The target is MbtK, a lysine N-acyltransferase from Bacillota, and the sequence used here may cover just one domain. Its binding site combines helices bearing aromatic and charged side chains with a hydrophobic stretch of strand and nearby loops.

Target sequence: MMHIHQADFILRPLDPEDIHYLYRWLTDDRVLEFYEGRDKRFTREMIQEKYLTPSSRLIYRELVLWQGLPVGYMQIYPLSTEEYETYGYSVSEHIIGMDQFIGEVTLWNQGIGTGLIQTVCQWLEAHQKVDCLVMDPRADNLRAIHVYEKCGFRKVKYLVKHEYHEGMQHDCWLMERRHKENPSSTNS

The starting design, a 68-residue minibinder: MSPIIIFLLAILAILFKKTEALSAEAKKTGDKKAEEAADFLYQIASNLQDIIIALAIEDYKERKRRKQ

Backbone model:
Amino acid sequence: MMHIHQADFILRPLDPEDIHYLYRWLTDDRVLEFYEGRDKRFTREMIQEKYLTPSSRLIYRELVLWQGLPVGYMQIYPLSTEEYETYGYSVSEHIIGMDQFIGEVTLWNQGIGTGLIQTVCQWLEAHQKVDCLVMDPRADNLRAIHVYEKCGFRKVKYLVKHEYHEGMQHDCWLMERRHKENPSSTNS
Amino acid sequence: MSPIIIFLLAILAILFKKTEALSAEAKKTGDKKAEEAADFLYQIASNLQDIIIALAIEDYKERKRRKQ
């Protein structure tokens, strides 16, 4: 279970009553353009199955509260074996992936998304044994890439046809933020 | 959090509960008019959330100005 209380943000595990917020966000085409896809026609049942039912992989699905208000969603996950291979990381490194959205679109471009990512990165580095944090935005999502760069992420690998979105395969950038006090180690 | 936002969040919680109850009754009886009423109530709740977020943005901007 993962709970984060830091700065302007609370992150806590999803609960069944969060479906009302998830439905609001995942039926908004402005959100769907950058997360899931506008061709999705989510029902509450689809959201229940995808977000509120236990996953076969270890993944922390978190409601994001800003100033005490539900505003978004974040998932935090140790990389799978396939992801280590695809990204080219050594299994000796402890890599955590992140993916998120701010579902309240009027909060976009207010620095809130940047603050969220900075807060969670700092929390993970302080409370988890992590060597590196990663994200894999679509290469055409320049806004997200700019935000991640402001949060200390760097482009490290171009991923050809890495994400299926709205009927098409899309290229992505693998972006990483390394923990400054834990440089990558090849020897111990 | 401002008192008006706290009040509006309490109202939002009530609206979500009423929406779910009405939707469940509509599914149980097959009443399409009850289903339409539940959808309308959900839209009212969704509009209230828009207002809550707008108020929170103004509170946040005011706090940032005070820190500068």

All structures and binding effects described here come from prediction rather than measurement. The binder's first helix lies against target H20, Y21 and L69, while its second runs from target Y23 and R24 past E104 to L107 and W66. Each mutant is made from the working design, the best one so far.

The first mutant combines F16L, D50I and R63A, and predicted affinity declines from the starting design. Binder L16 keeps target H20 but no longer reaches Y21, I50 gives up the salt bridge to target R24, and A63 loses the hydrogen bond to target Q67. Any of these losses could contribute, and the changes are dropped.

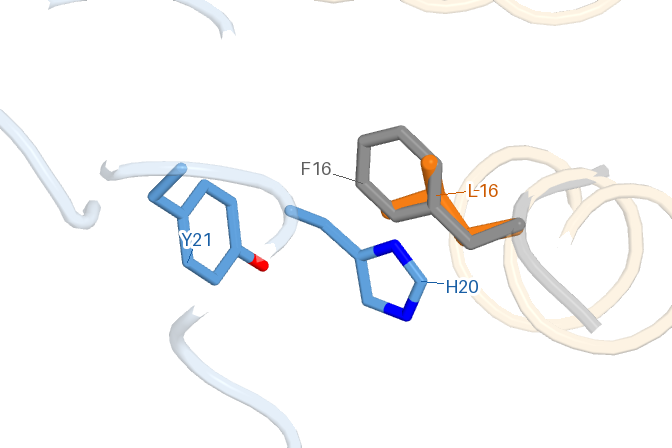
F16L beside target H20 and Y21, with the old side chain gray, the new one orange and target residues blue. Only one of the repeated predictions is pictured each time, with dashes for its possible hydrogen bonds; the text follows the consensus of the predictions, so the two can differ.

The complex with the binder bearing S23Y is likely far tighter. The serine has no lasting contact with the target, whereas the tyrosine lies against target R44 and hydrogen-bonds to it. A long aromatic side chain with a polar tip plausibly suits this arginine. The backbone of binder F16 also gains a hydrogen bond to target H20, and S23Y is carried forward.

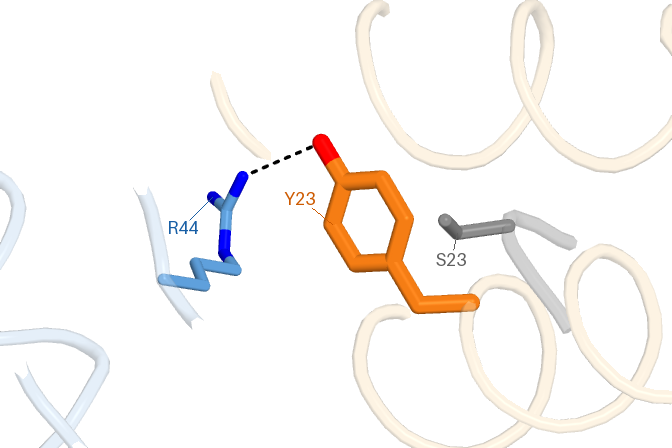
S23Y with target R44.

Consider Y23N, Y42W and A56T, which together are predicted to worsen binding. The short N23 hardly reaches target R44. Binder W42 covers target H20, Y23 and R24 but loses the tyrosine's hydrogen bonds to the target backbone. T56 adds packing against target W66 and L69, apparently too little to compensate, so the working design stands.

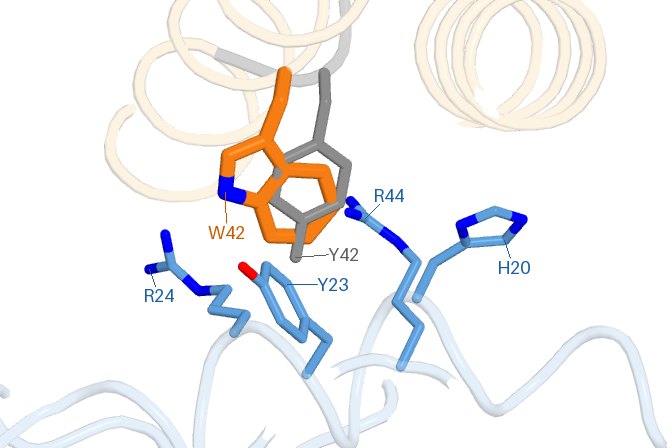
Y42W among target H20, Y23, R24 and R44.

For I52V, I53V and Y60F, predicted affinity falls far below the working design. Binder V52, a carbon shorter than before, only grazes target L69. V53 still meets target E104 and L107 and adds L69, while F60 stays on target W66. That makes position 52 a reasonable suspect, although the mutant does not isolate it.

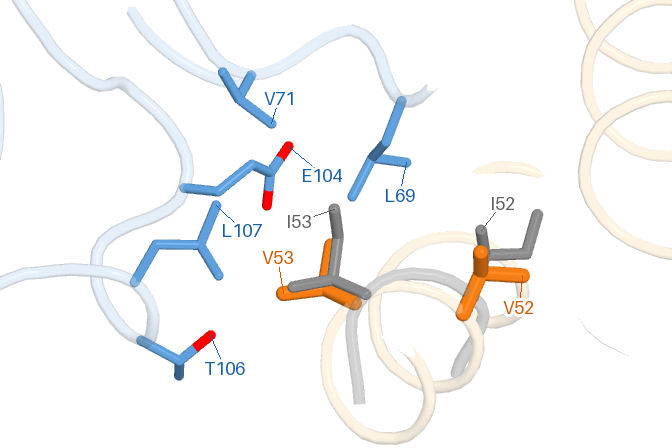
I52V and I53V with target L69, V71, E104, T106 and L107.

With E20L, Y42I and D50Q, the complex is likely far looser. The binder cannot be placed reliably, so only the old contacts offer clues. Isoleucine cannot make binder Y42's side-chain hydrogen bonds to the backbone of target H20 and R24, and glutamine lacks the charge that pairs binder D50 with target R24.

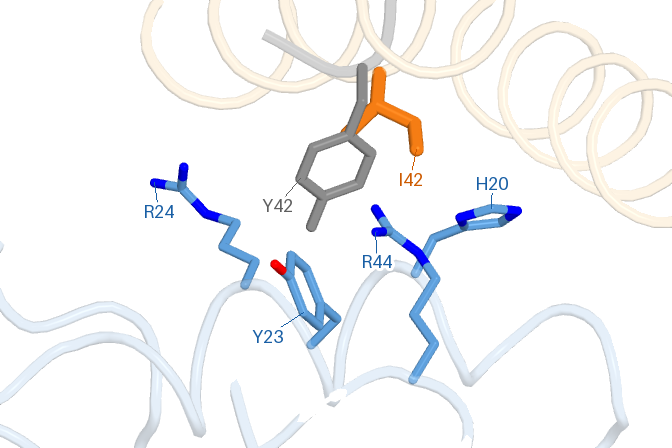
Y42I with target H20, Y23, R24 and R44.

Take F16L, Q49Y and I57N, which together improve predicted binding. Binder Y49 keeps the glutamine's packing against target Y21, R24 and E104 and its hydrogen bond to the P70 backbone, though not the one to E104. The ring may fill this space better. Binder N57 trades contact with target T106 for a hydrogen bond to Q110, while L16 loses target Y21 and the backbone hydrogen bond to H20. All three changes enter the working design.

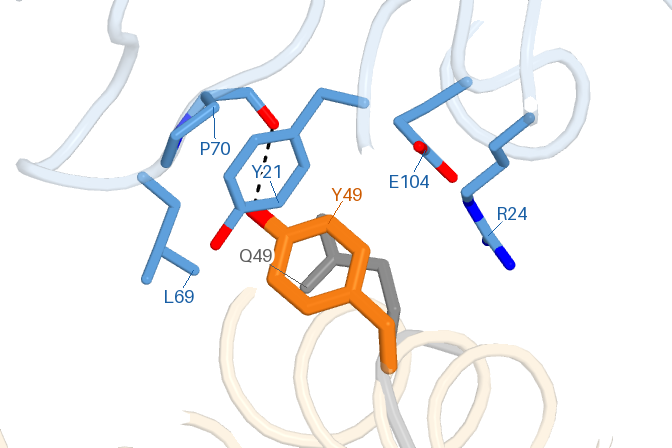
Q49Y among target Y21, R24, L69, P70 and E104.

With L16F, Y49Q and Y60H, computed affinity declines. Binder F16 recovers its earlier contacts with target H20 and Y21, and H60 still rests on target W66. Q49 hydrogen-bonds to target E104 but loses the ring's packing against both Y21 and E104, which may outweigh what is recovered.

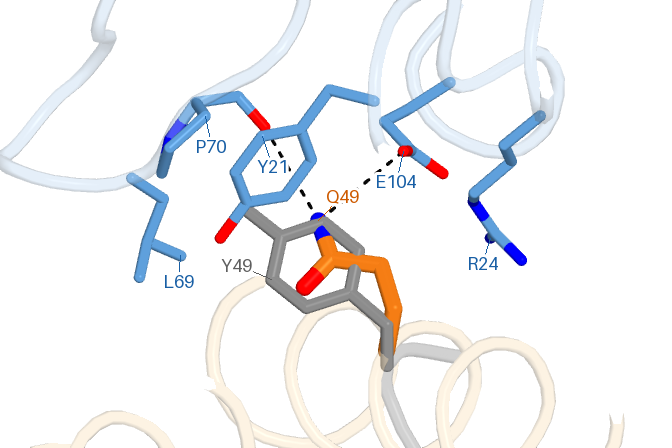
Y49Q with target Y21, R24, P70 and E104.

The complex with the binder bearing N57I is likely about as tight as before. Isoleucine exchanges the hydrogen bond to target Q110 for packing against T106, and both side chains touch target L107. The polar and hydrophobic options seem comparable here, so I57N probably contributes little to the earlier gain. N57 stays.

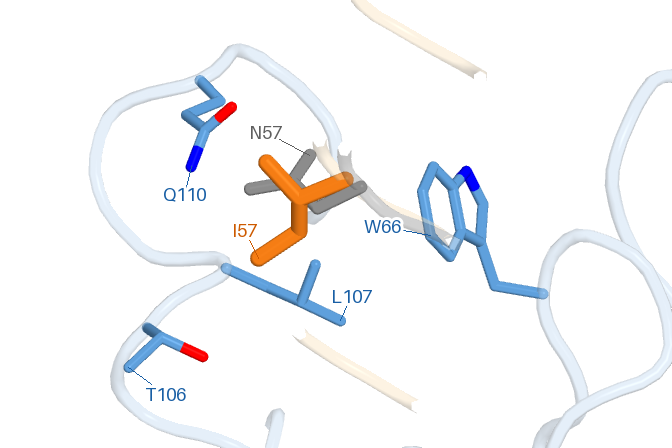
N57I with target W66, T106, L107 and Q110.

Consider Y49Q alone, which is expected to weaken binding greatly. The glutamine still touches target Y21 and R24, but here it loses both E104 and the hydrogen bond to the P70 backbone. This single reversal isolates position 49 and points to the tyrosine as the main source of the gain from F16L, Q49Y and I57N.

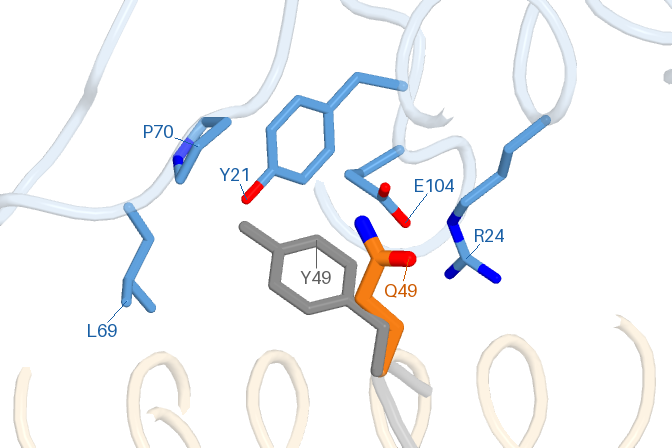
Y49Q beside target Y21, R24, L69, P70 and E104.

For S46Y, Y49V and D50W, the affinity prediction is a steep decline, and no dependable binding geometry emerges. The mutant removes the ring at binder position 49 along with the side-chain hydrogen bond and salt bridge that S46 and D50 offer target R24. The two bulky newcomers may also crowd that arginine.

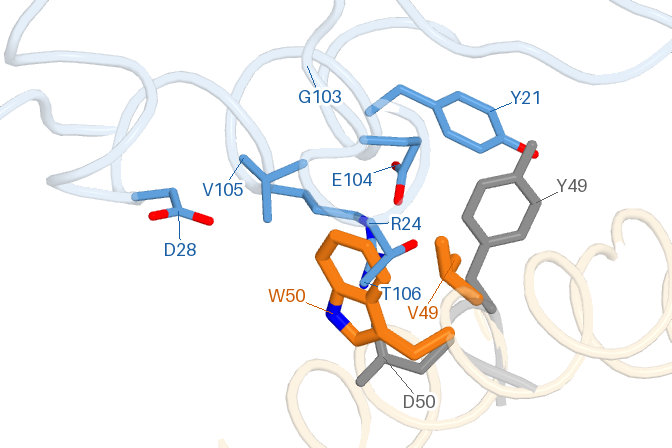
Y49V and D50W, laid onto the earlier design's pose, near target Y21, R24, D28 and E104.

A binder bearing L16F, E20S and A56G likely forms a tighter complex. F16 regains target Y21 and its backbone hydrogen bond to H20. Binder S20 hydrogen-bonds to target E17 as well as H20, perhaps because a small neutral hydroxyl approaches an acid more easily than glutamate does. Position 56 only brushes target L69 either way. The credit cannot be divided, and all three changes are kept.

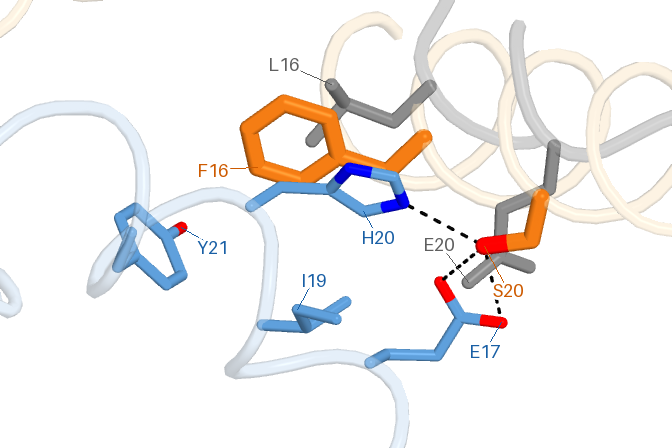
L16F and E20S with target E17, I19, H20 and Y21.

Now take Y49E, which makes predicted binding far worse. Of the tyrosine's partners, the glutamate retains only target R24, and it brings a negative charge close to target E104. Lost packing and repulsion probably both matter. Binder M1, L9 and I52 also come away from target L69.

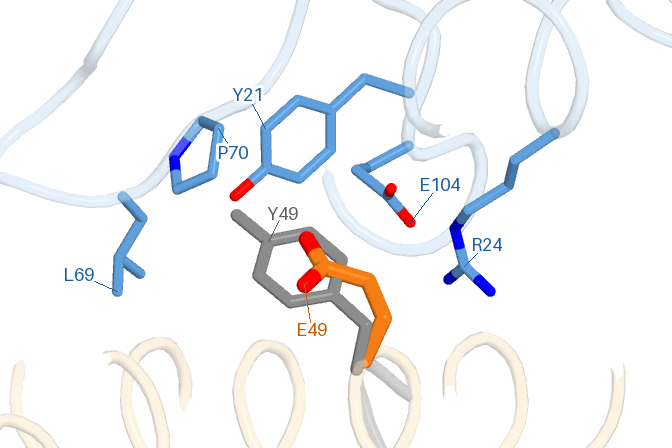
Y49E among target Y21, R24, L69, P70 and E104.

With T19N, S20H and S46D, modelled affinity drops below the working design. The new residues at binder positions 19 and 20 scarcely meet target H20, so the threonine's packing and the serine's hydrogen bonds are gone. Binder D46 forms a salt bridge with target R24, but that attractive pairing does not rescue the combination.

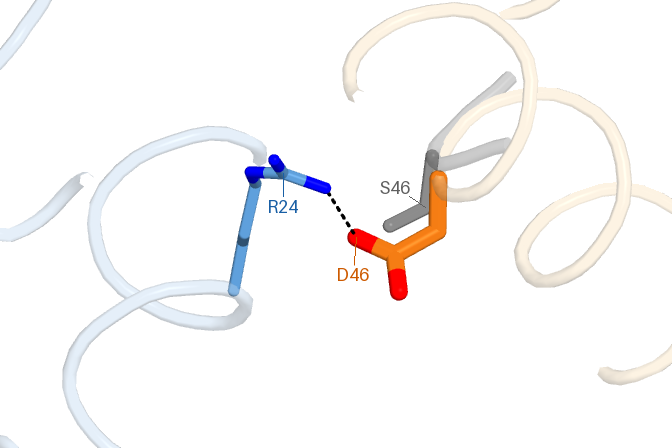
S46D with target R24.

The complex with the binder bearing I52L is likely far looser. Isoleucine rests against target L69, while leucine finds no stable partner, and binder M1 also loses target G68 and L69. New salt bridges to target E17 and R44 appear elsewhere, suggesting that the binder shifts. The two side chains are isomers, so branching seems to matter beyond hydrophobicity.

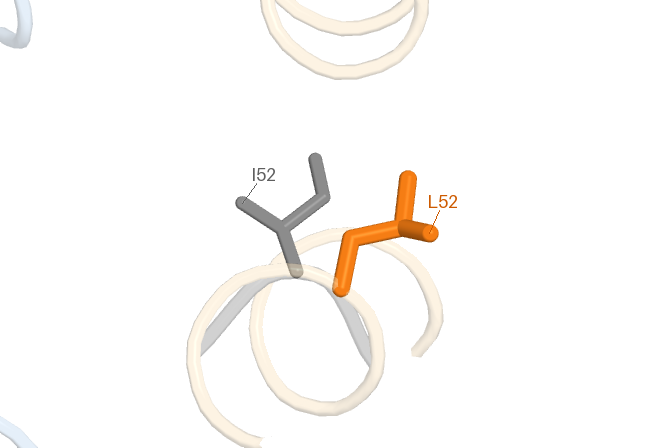
I52L, with the old binder laid onto the new pose and no target residue near enough to draw.

Consider M1F, N57Q and Y60D, which are expected to worsen binding. Binder F1 leaves target L69 for Q67, Q57 hydrogen-bonds to the backbone of target T106 instead of to Q110, and D60 keeps its neighbours while adding a hydrogen bond to target Q67. These exchanges do not clearly explain the result, though binder I52 also loses target L69.

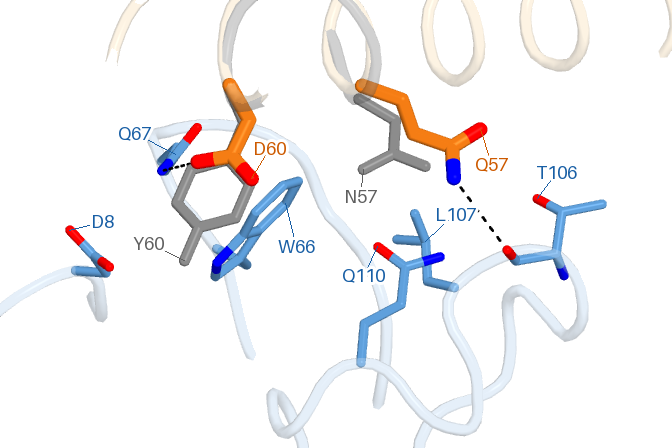
N57Q and Y60D with target W66, Q67, T106, L107 and Q110.

For Y42F, S46W and I53H, predicted affinity falls sharply, and the binder's placement is uncertain. The changes remove the hydroxyls that binder Y42 and S46 direct at target R24. They also put a polar ring where binder I53 meets target L69, E104 and L107. Each could plausibly do harm.

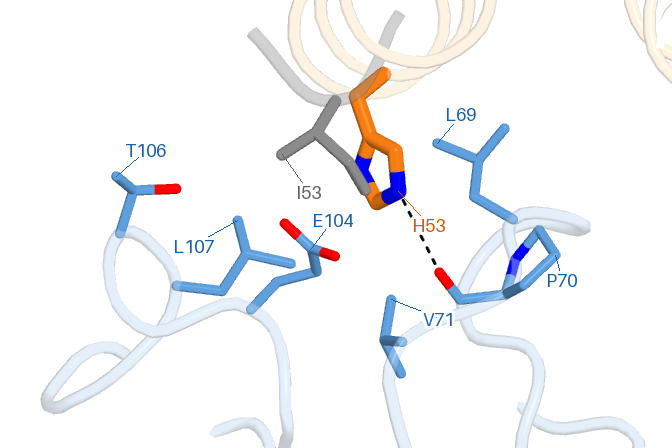
I53H near target L69, P70, E104 and L107.

With M1R, Y23D and Y49D, the complex is likely much looser, with no trustworthy arrangement to inspect. Short acids replace the rings that engage target R44 and the patch around target Y21, and D49 could be repelled by target E104. Binder R1 adds charge where methionine lies against target G68 and L69.

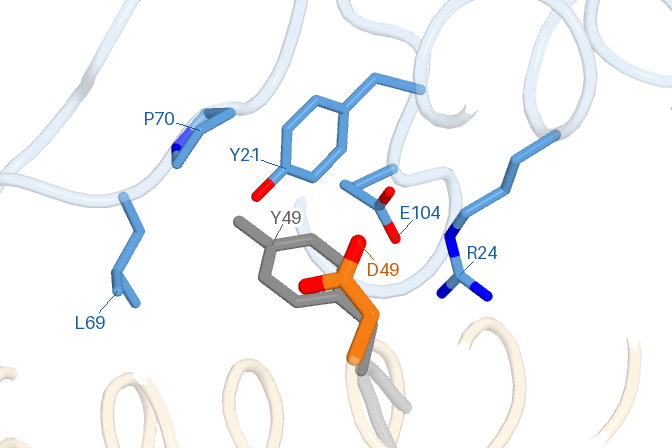
Y49D, laid onto the earlier design's pose, with target Y21, R24, P70 and E104.

Take K61M, which leaves predicted binding about the same. Lysine and methionine both merely skim target Q110, so this position probably lies too near the edge for the swap to matter. K61 stays.

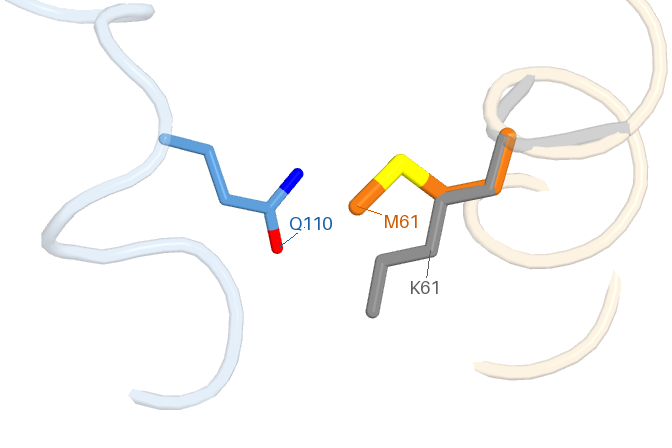
K61M with target Q110.

The best design overall is the one reached with L16F, E20S and A56G. It differs from the start by E20S, S23Y, Q49Y, A56G and I57N, and it is predicted to bind far better, with a confidently modelled interface.

Final sequence: MSPIIIFLLAILAILFKKTSALYAEAKKTGDKKAEEAADFLYQIASNLYDIIIALGNEDYKERKRRKQ

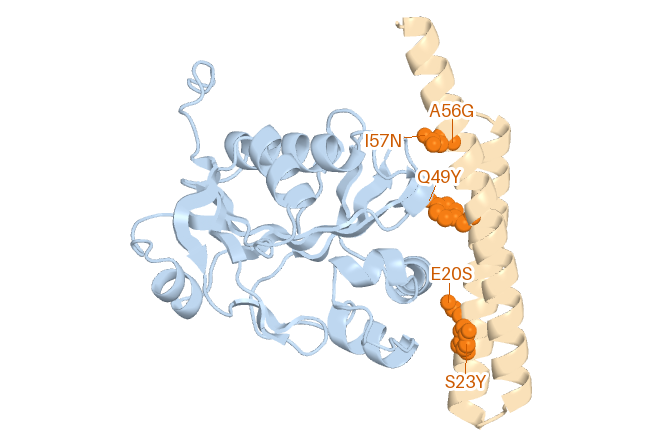
The final complex, with the target pale blue, the binder pale orange and side chains that differ from the start as orange spheres.

Against this target, the predictions most clearly favor tyrosine at binder positions 23 and 49 and isoleucine at 52, each supported by a single change. Binder Y23 offers a ring and a hydrogen bond to target R44. Y49 sits among target Y21, R24, P70 and E104 and bonds to the P70 backbone, while I52 appears to have the shape that target L69 needs.

The remaining preferences rest on combined changes and are less certain. They favor binder F16, T19 and a small polar S20 around target H20, then Y42, S46 and D50 to supply hydroxyls and a negative charge around target R24, and hydrophobic I53 between target L69 and L107. Binder position 57 accepts asparagine or isoleucine, and 61 accepts lysine or methionine. The predictions argue against glutamine or an acid at 49, leucine at 52, short side chains at 23, and combinations that strip target R24 of its polar partners or crowd it with large rings.